Student: The site on this FeS cluster biogenesis domain-containing protein from Heliomicrobium mixes greasy side chains with charged ones along a set of strands. How does a minibinder cover the greasy ones without stranding a charge away from water?

Target: MQWVIDEDIRPTLAERGDVFTVELTRICASGGCSCVDIYYPVLRPGLPDQPEYYLTGQAEGFTIHYPRVLQLIDADQPAQVKKAGRWSNGEFDVENVRVL

Starting binder, 93 residues: NSVRGVTRILTPEEAARVLEPHPSFGKEDFEGKYYVVDLVITYEEDGEEREVSLLLLVPKDQDIEAVVAAIVSQFAEKLGSEDVTYEYIVFEQ

The predicted pose of the binder on its target:
Amino acid sequence: MQWVIDEDIRPTLAERGDVFTVELTRICASGGCSCVDIYYPVLRPGLPDQPEYYLTGQAEGFTIHYPRVLQLIDADQPAQVKKAGRWSNGEFDVENVRVL
Amino acid sequence: NSVRGVTRILTPEEAARVLEPHPSFGKEDFEGKYYVVDLVITYEEDGEEREVSLLLLVPKDQDIEAVVAAIVSQFAEKLGSEDVTYEYIVFEQ
Repeated sequence: MQWVIDEDIRPTLAERGDVFTVELTRICASGGCSCVDIYYPVLRPGLPDQPEYYLTGQAEGFTIHYPRVLQLIDADQPAQVKKAGRWSNGEFDVENVRVL
Repeated sequence: NSVRGVTRILTPEEAARVLEPHPSFGKEDFEGKYYVVDLVITYEEDGEEREVSLLLLVPKDQDIEAVVAAIVSQFAEKLGSEDVTYEYIVFEQ
């Protein structure tokens, strides 16, 4: 899996480190009747706690550990790290990836 | 703005990945209690197309289409925008 980091966030990423992990973060969304478990990828600095579940990618001097279950949405494009959008509570979003 | 969901039979390789334990998933999450739904939401922010990939565990007694629509509606409300499109795939166990 190829990784690309959007150029405008590289200085901010470098302030956090040169090794990152994509975690599948669980939230519970209320869909009216009941809580639905939602999992989505979130980038954090550091090594994974259980590395046997992860693969390793490289992007412009950064190391990215990502779950073995992660796939590209568009296989002709790299996975991307971008500035977090308005919906996100983090600093960075991961795009062109899905679980399964 | 909706794109129809597609139900398909998992390949053995896909099933092994979905059923493989991951630190973020409980083992019981895949024991036939849920539909596994892959939802991709596309939206515009600052003139740029953005996307969010979500994996949903939808209890089998719920209407998948209604659950997806509700989640997308909450997303659109948080964005303050109706320029939201989505696509989803349903994996049956």

Tutor: We can take that swap by swap, comparing each design with the parent sequence, the best so far. All structures and binding outcomes here are computed predictions, not measurements.

Student: What does F25I in the binder do to target engagement?

Tutor: Probably nothing. In a binder loop, F25 rests against target L24, Y39 and V99, while the smaller isoleucine reaches only Y39. The ring's extra contacts seem dispensable.

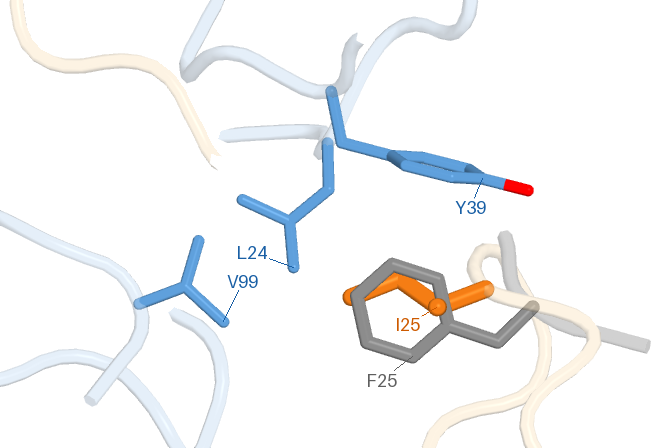
F25I near target L24, Y39 and V99, with the old side chain gray, the new one orange and target residues blue. Dashes in these pictures mark polar contacts in a single prediction; the discussion ignores those that don't recur across predictions.

Student: Is the V40W version a better binder than the parent sequence?

Tutor: No, they are predicted to be on par. Valine and tryptophan both meet target I73 from the binder's second strand, so the much larger ring finds no new partner.

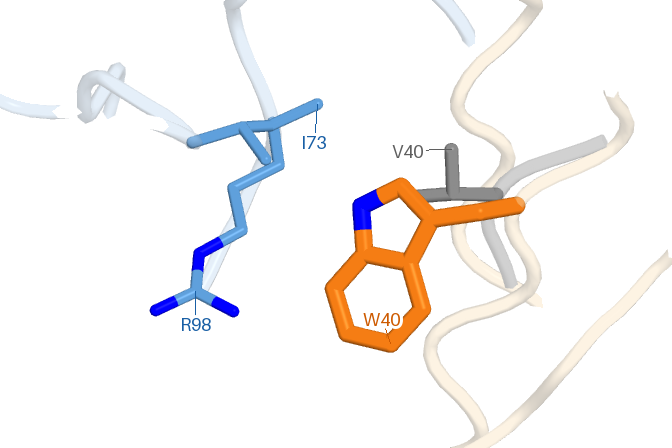
V40W with target I73 and R98.

Student: Which binds more tightly, Q74S or the parent sequence?

Tutor: Neither; they look equivalent in the model. Q74, in the binder's second helix, hydrogen-bonds to the backbone of target S30. The shorter serine makes no lasting contact, which suggests that bond contributes little.

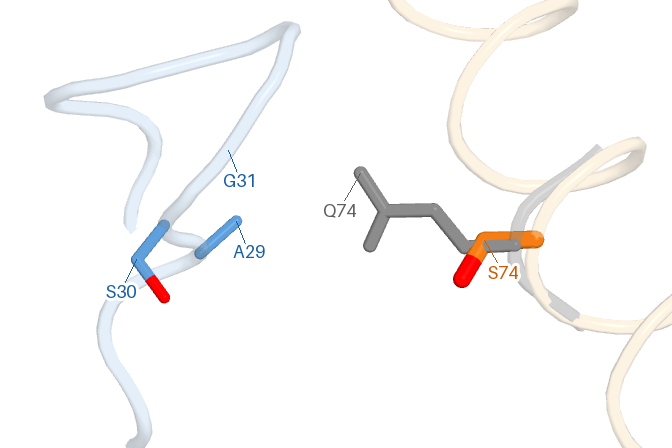
Q74S with target A29, S30 and G31.

Student: Does E44V/L54F improve recognition of the target?

Tutor: No, predicted recognition is unaffected. Binder position 44 has no stable target contact either way. L54, on the third strand, sits against target I38 and Y40. Phenylalanine keeps both and adds target W87, so a larger hydrophobe appears to fit without benefit.

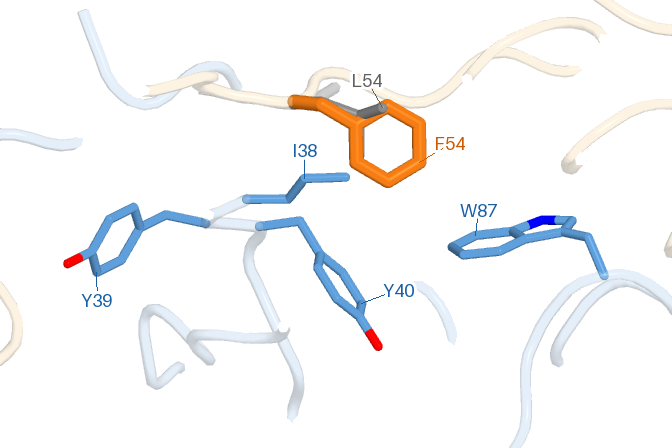
L54F with target I38, Y39, Y40 and W87.

Student: Is L54I/L55D an upgrade or a downgrade?

Tutor: A large predicted downgrade. In the parent sequence, L55 pairs its backbone with target Y39 and lays its side chain against target V99 and L100. The new design has no reliable modelled placement, so there are no new contacts to read. A plausible cause is that aspartate puts a charge on a greasy patch, where shedding water is costly. But the branched isoleucine may also fit poorly against target I38 and Y40, and the two effects cannot be separated.

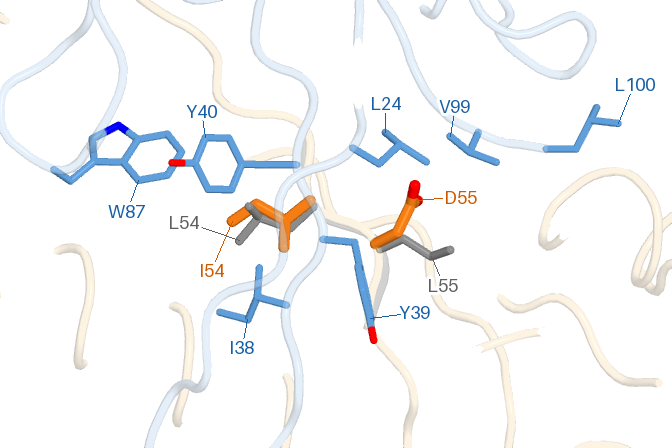
L54I/L55D with target L24, I38, Y39, Y40, W87, V99 and L100.

Student: True or false: H22K/L56I binds less tightly than the parent sequence.

Tutor: False; predicted binding is roughly equal. The binder's loop residue H22 touches target L24 and P67, and lysine keeps L24 while trading P67 for V69. At binder position 56, isoleucine covers target I38 as leucine does. Each swap largely preserves the old role.

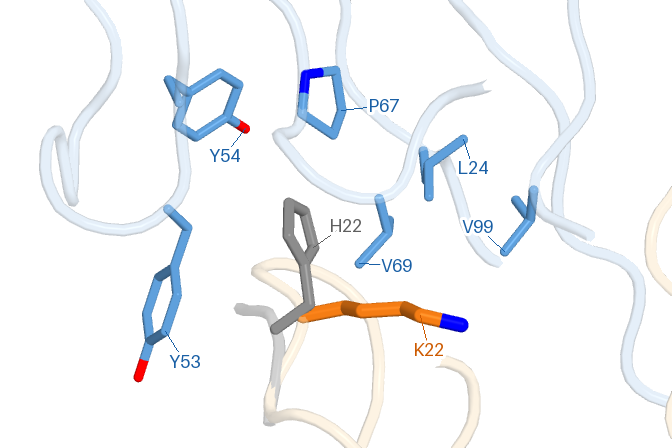
H22K with target L24, Y53, Y54, P67, V69 and V99.

Student: What should I expect from R50L/L54Q?

Tutor: Probably much weaker engagement. R50, on the binder's third strand, forms salt bridges with target D93 and E95 and hydrogen-bonds to the backbone of target K83. Leucine can do none of that and merely lies against E95. Glutamine at 54 keeps target I38 but loses Y40, and binder E45 lets go of target G85 and R86. Removing a charge from a polar network and adding an amide to a hydrophobic patch could both hurt, in unknown proportions.

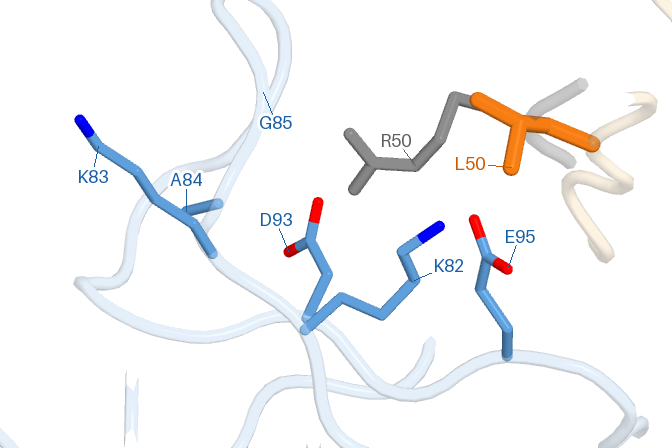
R50L with target K82, K83, A84, G85, D93 and E95.

Student: Does A70L make a better binder than the parent sequence?

Tutor: No, the prediction puts them level. A70, in the binder's second helix, nestles against target G31, which leucine only grazes. Glycine has no side chain, so there may be little for the extra carbons to cover.

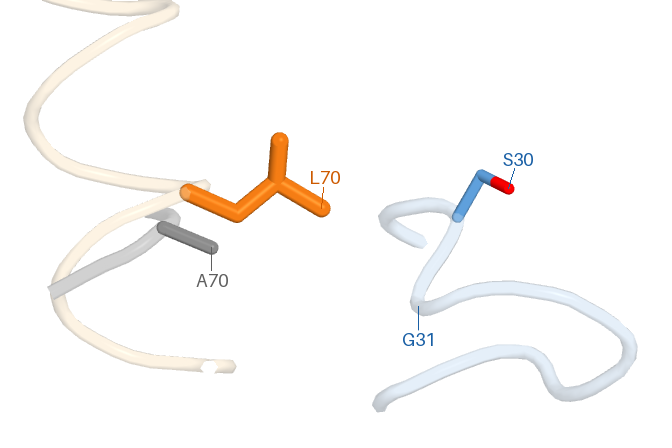
A70L with target S30 and G31.

Student: Between D29I/L55F and the parent sequence, which holds the target more tightly?

Tutor: Neither, by the prediction. Isoleucine removes the hydrogen bond from the binder's loop residue D29 to target Y39, but also its likely repulsion with target D37, and these may cancel. F55 preserves the backbone pairing and leans on target Y39 and V99 rather than V99 and L100. This fits position 55 accepting different hydrophobes.

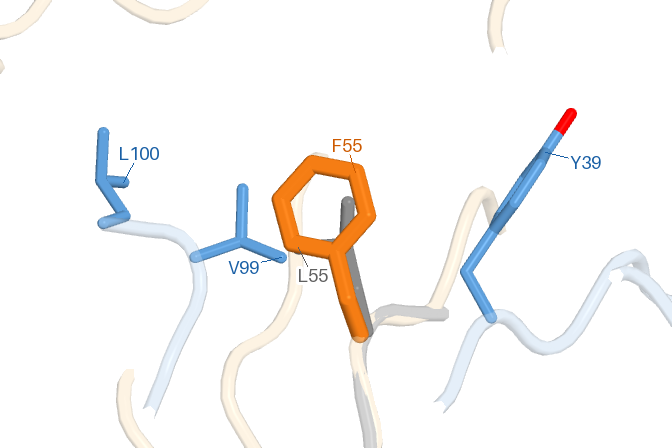
L55F with target Y39, V99 and L100.

Student: Does V18L/E20Q confer better recognition?

Tutor: No, computed recognition is unchanged. Both swaps lie in the binder's first helix. Leucine meets target L100 as valine does. E20 only brushes target R68, and glutamine brushes R68 and V69, so little changes. The starting binder remains the parent sequence.

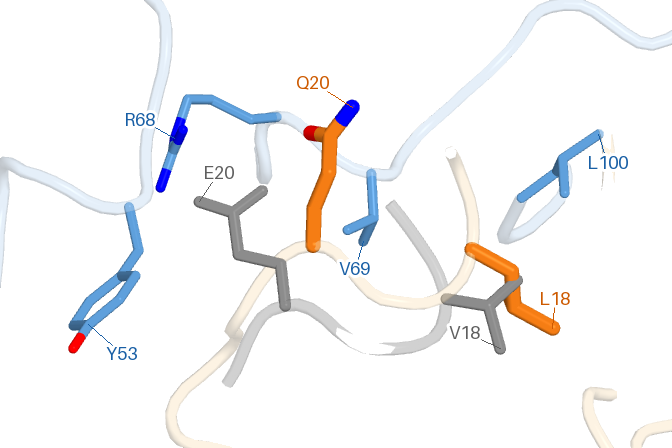
V18L/E20Q with target Y53, R68, V69 and L100.

Student: For binding, is P21A/E51Q a step up or down?

Tutor: A predicted step up, and it becomes the parent sequence. P21, in the first helix, hardly reaches target Y53, whereas alanine settles against target V99. The helix seems to reseat: binder E14 gains target L100, and binder R17 gains target V69 and a hydrogen bond to the backbone of V99, while binder H22 and P23 lose contacts. On the third strand, Q51 keeps glutamate's contact with target E95 and its bond to the backbone of target N96, without placing a negative charge beside E95. Either a less constrained helix or reduced repulsion could explain the gain.

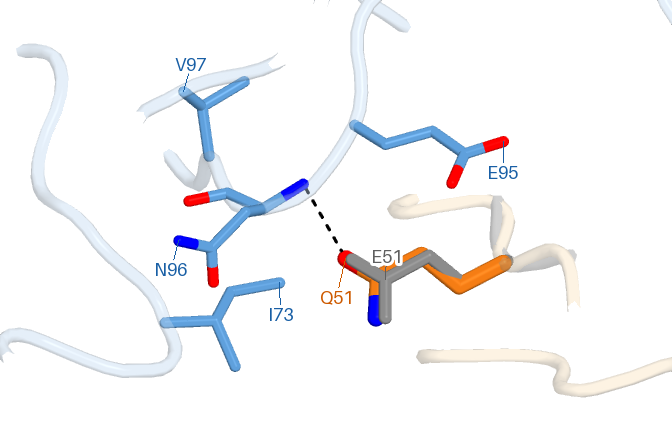
E51Q with target I73, E95, N96 and V97.

Student: True or false: adding H22D weakens binding.

Tutor: False; it is predicted to bind more tightly, and this design is the new parent sequence. By now binder H22 lies against target Y39. Aspartate keeps that contact and adds a hydrogen bond, plausibly accepted from the tyrosine hydroxyl. Binder L55 also regains target V99. This is a lone swap, so the gain belongs to it, and the new bond is a reasonable explanation. The earlier lysine, in a different background, makes no such bond.

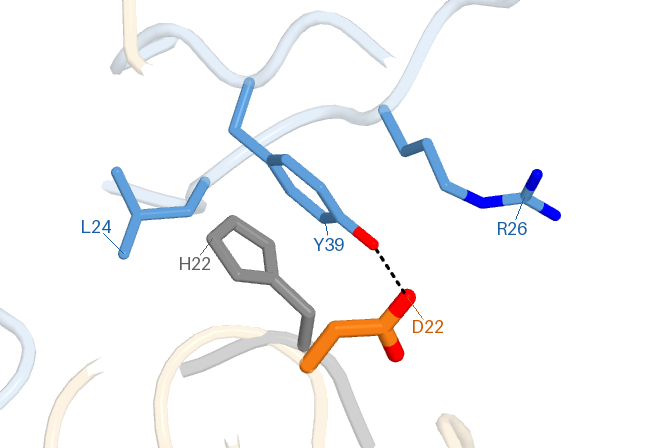
H22D with target L24, R26 and Y39.

Student: What is the likely consequence of F25I/D38S?

Tutor: Probably stronger engagement, so both swaps are carried forward. Binder position 25 only skims the target with either side chain. On the second strand, D38 has a salt bridge with target R98. Serine gives that up, but position 38 now hydrogen-bonds to R98 through both backbone and side chain, and to the backbone of target V99. Binder A21 gains target L24, while binder R17 loses its bonds to the target backbone. A small hydroxyl may let the strand sit closer. Since F25I alone is neutral earlier, serine is the likelier contributor, though it is never tested alone.

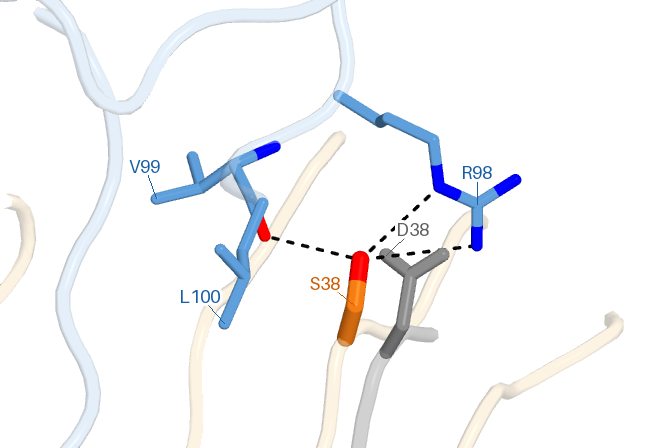
D38S with target R98, V99 and L100.

Student: Is the E14Q version better than this parent sequence?

Tutor: No, they are expected to bind comparably. Both side chains lie against target L100 from the first helix, so the charge seems unimportant there. Small contact gains elsewhere make no evident difference.

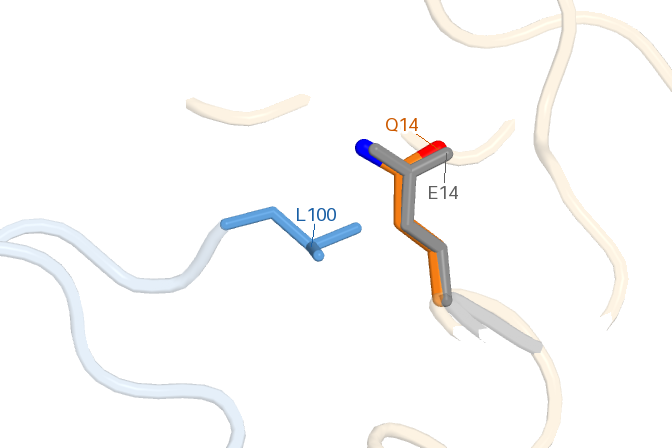
E14Q with target L100.

Student: Compare V18L/K78R with the parent sequence: which binds more tightly?

Tutor: The parent sequence, in the prediction. In the first helix, leucine presses on target V69 and L100, which valine only grazes. In the second helix, arginine keeps lysine's contact with target W87 and adds hydrogen bonds to the W87 backbone and target N89. These richer contacts do not explain the loss. V18L appears earlier in a neutral pair, but before the first helix's contacts shift, so neither swap can be singled out.

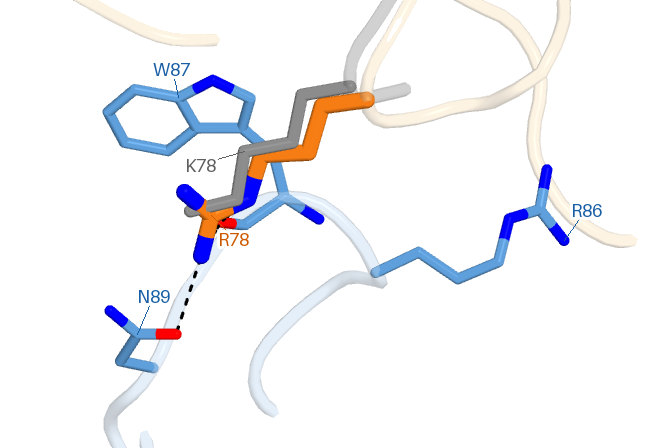
K78R with target R86, W87 and N89.

Student: Does E13D/I89F improve recognition?

Tutor: No, modelled recognition stays the same. In the first helix, aspartate preserves the salt bridge from binder E13 to target R68. On the fourth strand, I89 rests against target R98, while phenylalanine hardly touches it, and binder S38 loses its side-chain bond to R98. Those losses appear tolerable, but neither swap is kept.

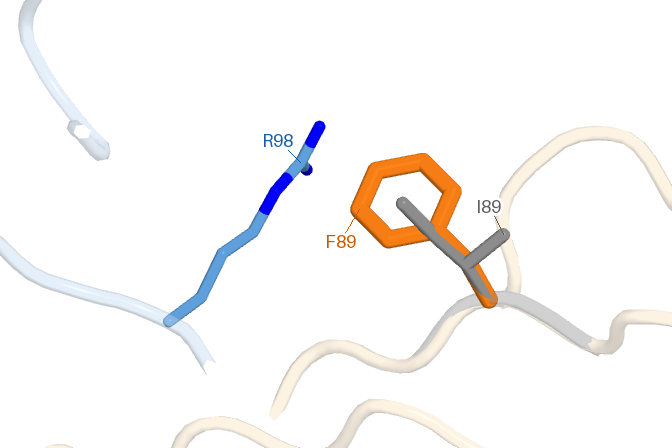
E13D/I89F with target R68 and R98.

Student: Which design is best overall, then?

Tutor: The one carrying P21A/H22D/F25I/D38S/E51Q. It is predicted to bind far better than the starting binder, with a confidently modelled interface.

Its sequence is: NSVRGVTRILTPEEAARVLEADPSIGKEDFEGKYYVVSLVITYEEDGEERQVSLLLLVPKDQDIEAVVAAIVSQFAEKLGSEDVTYEYIVFEQ

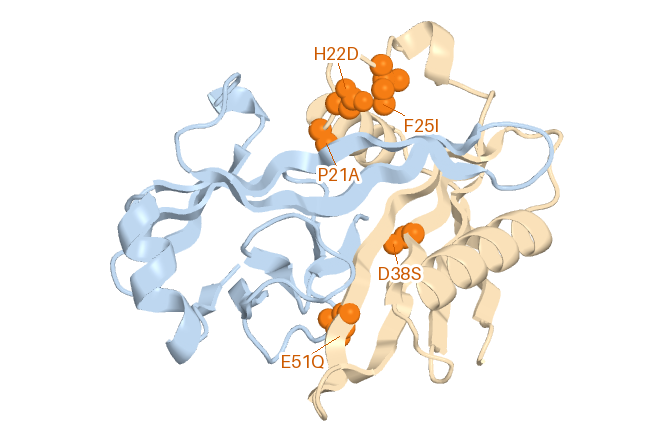
The final complex, with the target pale blue, the binder pale orange and side chains that differ from the start as orange spheres.

Student: So what does this target want from a binder?

Tutor: The predictions favor a central strand whose backbone, at binder 55 and 57, pairs with target Y39 and D37. They favor hydrophobes at binder 54, facing target I38 and Y40, and at 55, facing target V99 and L100. Leucine serves at both, and phenylalanine is tolerated. Binder V52, F75, K78 and L79 surround target W87, and R50 supplies a positive charge for target D93 and E95.

Around that core, they favor aspartate at binder 22 to bond with target Y39. With less certainty, because these swaps come in pairs, they favor alanine at 21, neutral glutamine at 51 beside target E95, and serine at 38 for target R98 and the V99 backbone.

They argue against polar or charged side chains at 54 and 55, against losing R50 and against V18L/K78R, though all that evidence also comes from paired swaps. Extra bulk at binder 40 or 70 brings no predicted gain, and more contacts alone do not guarantee a better design.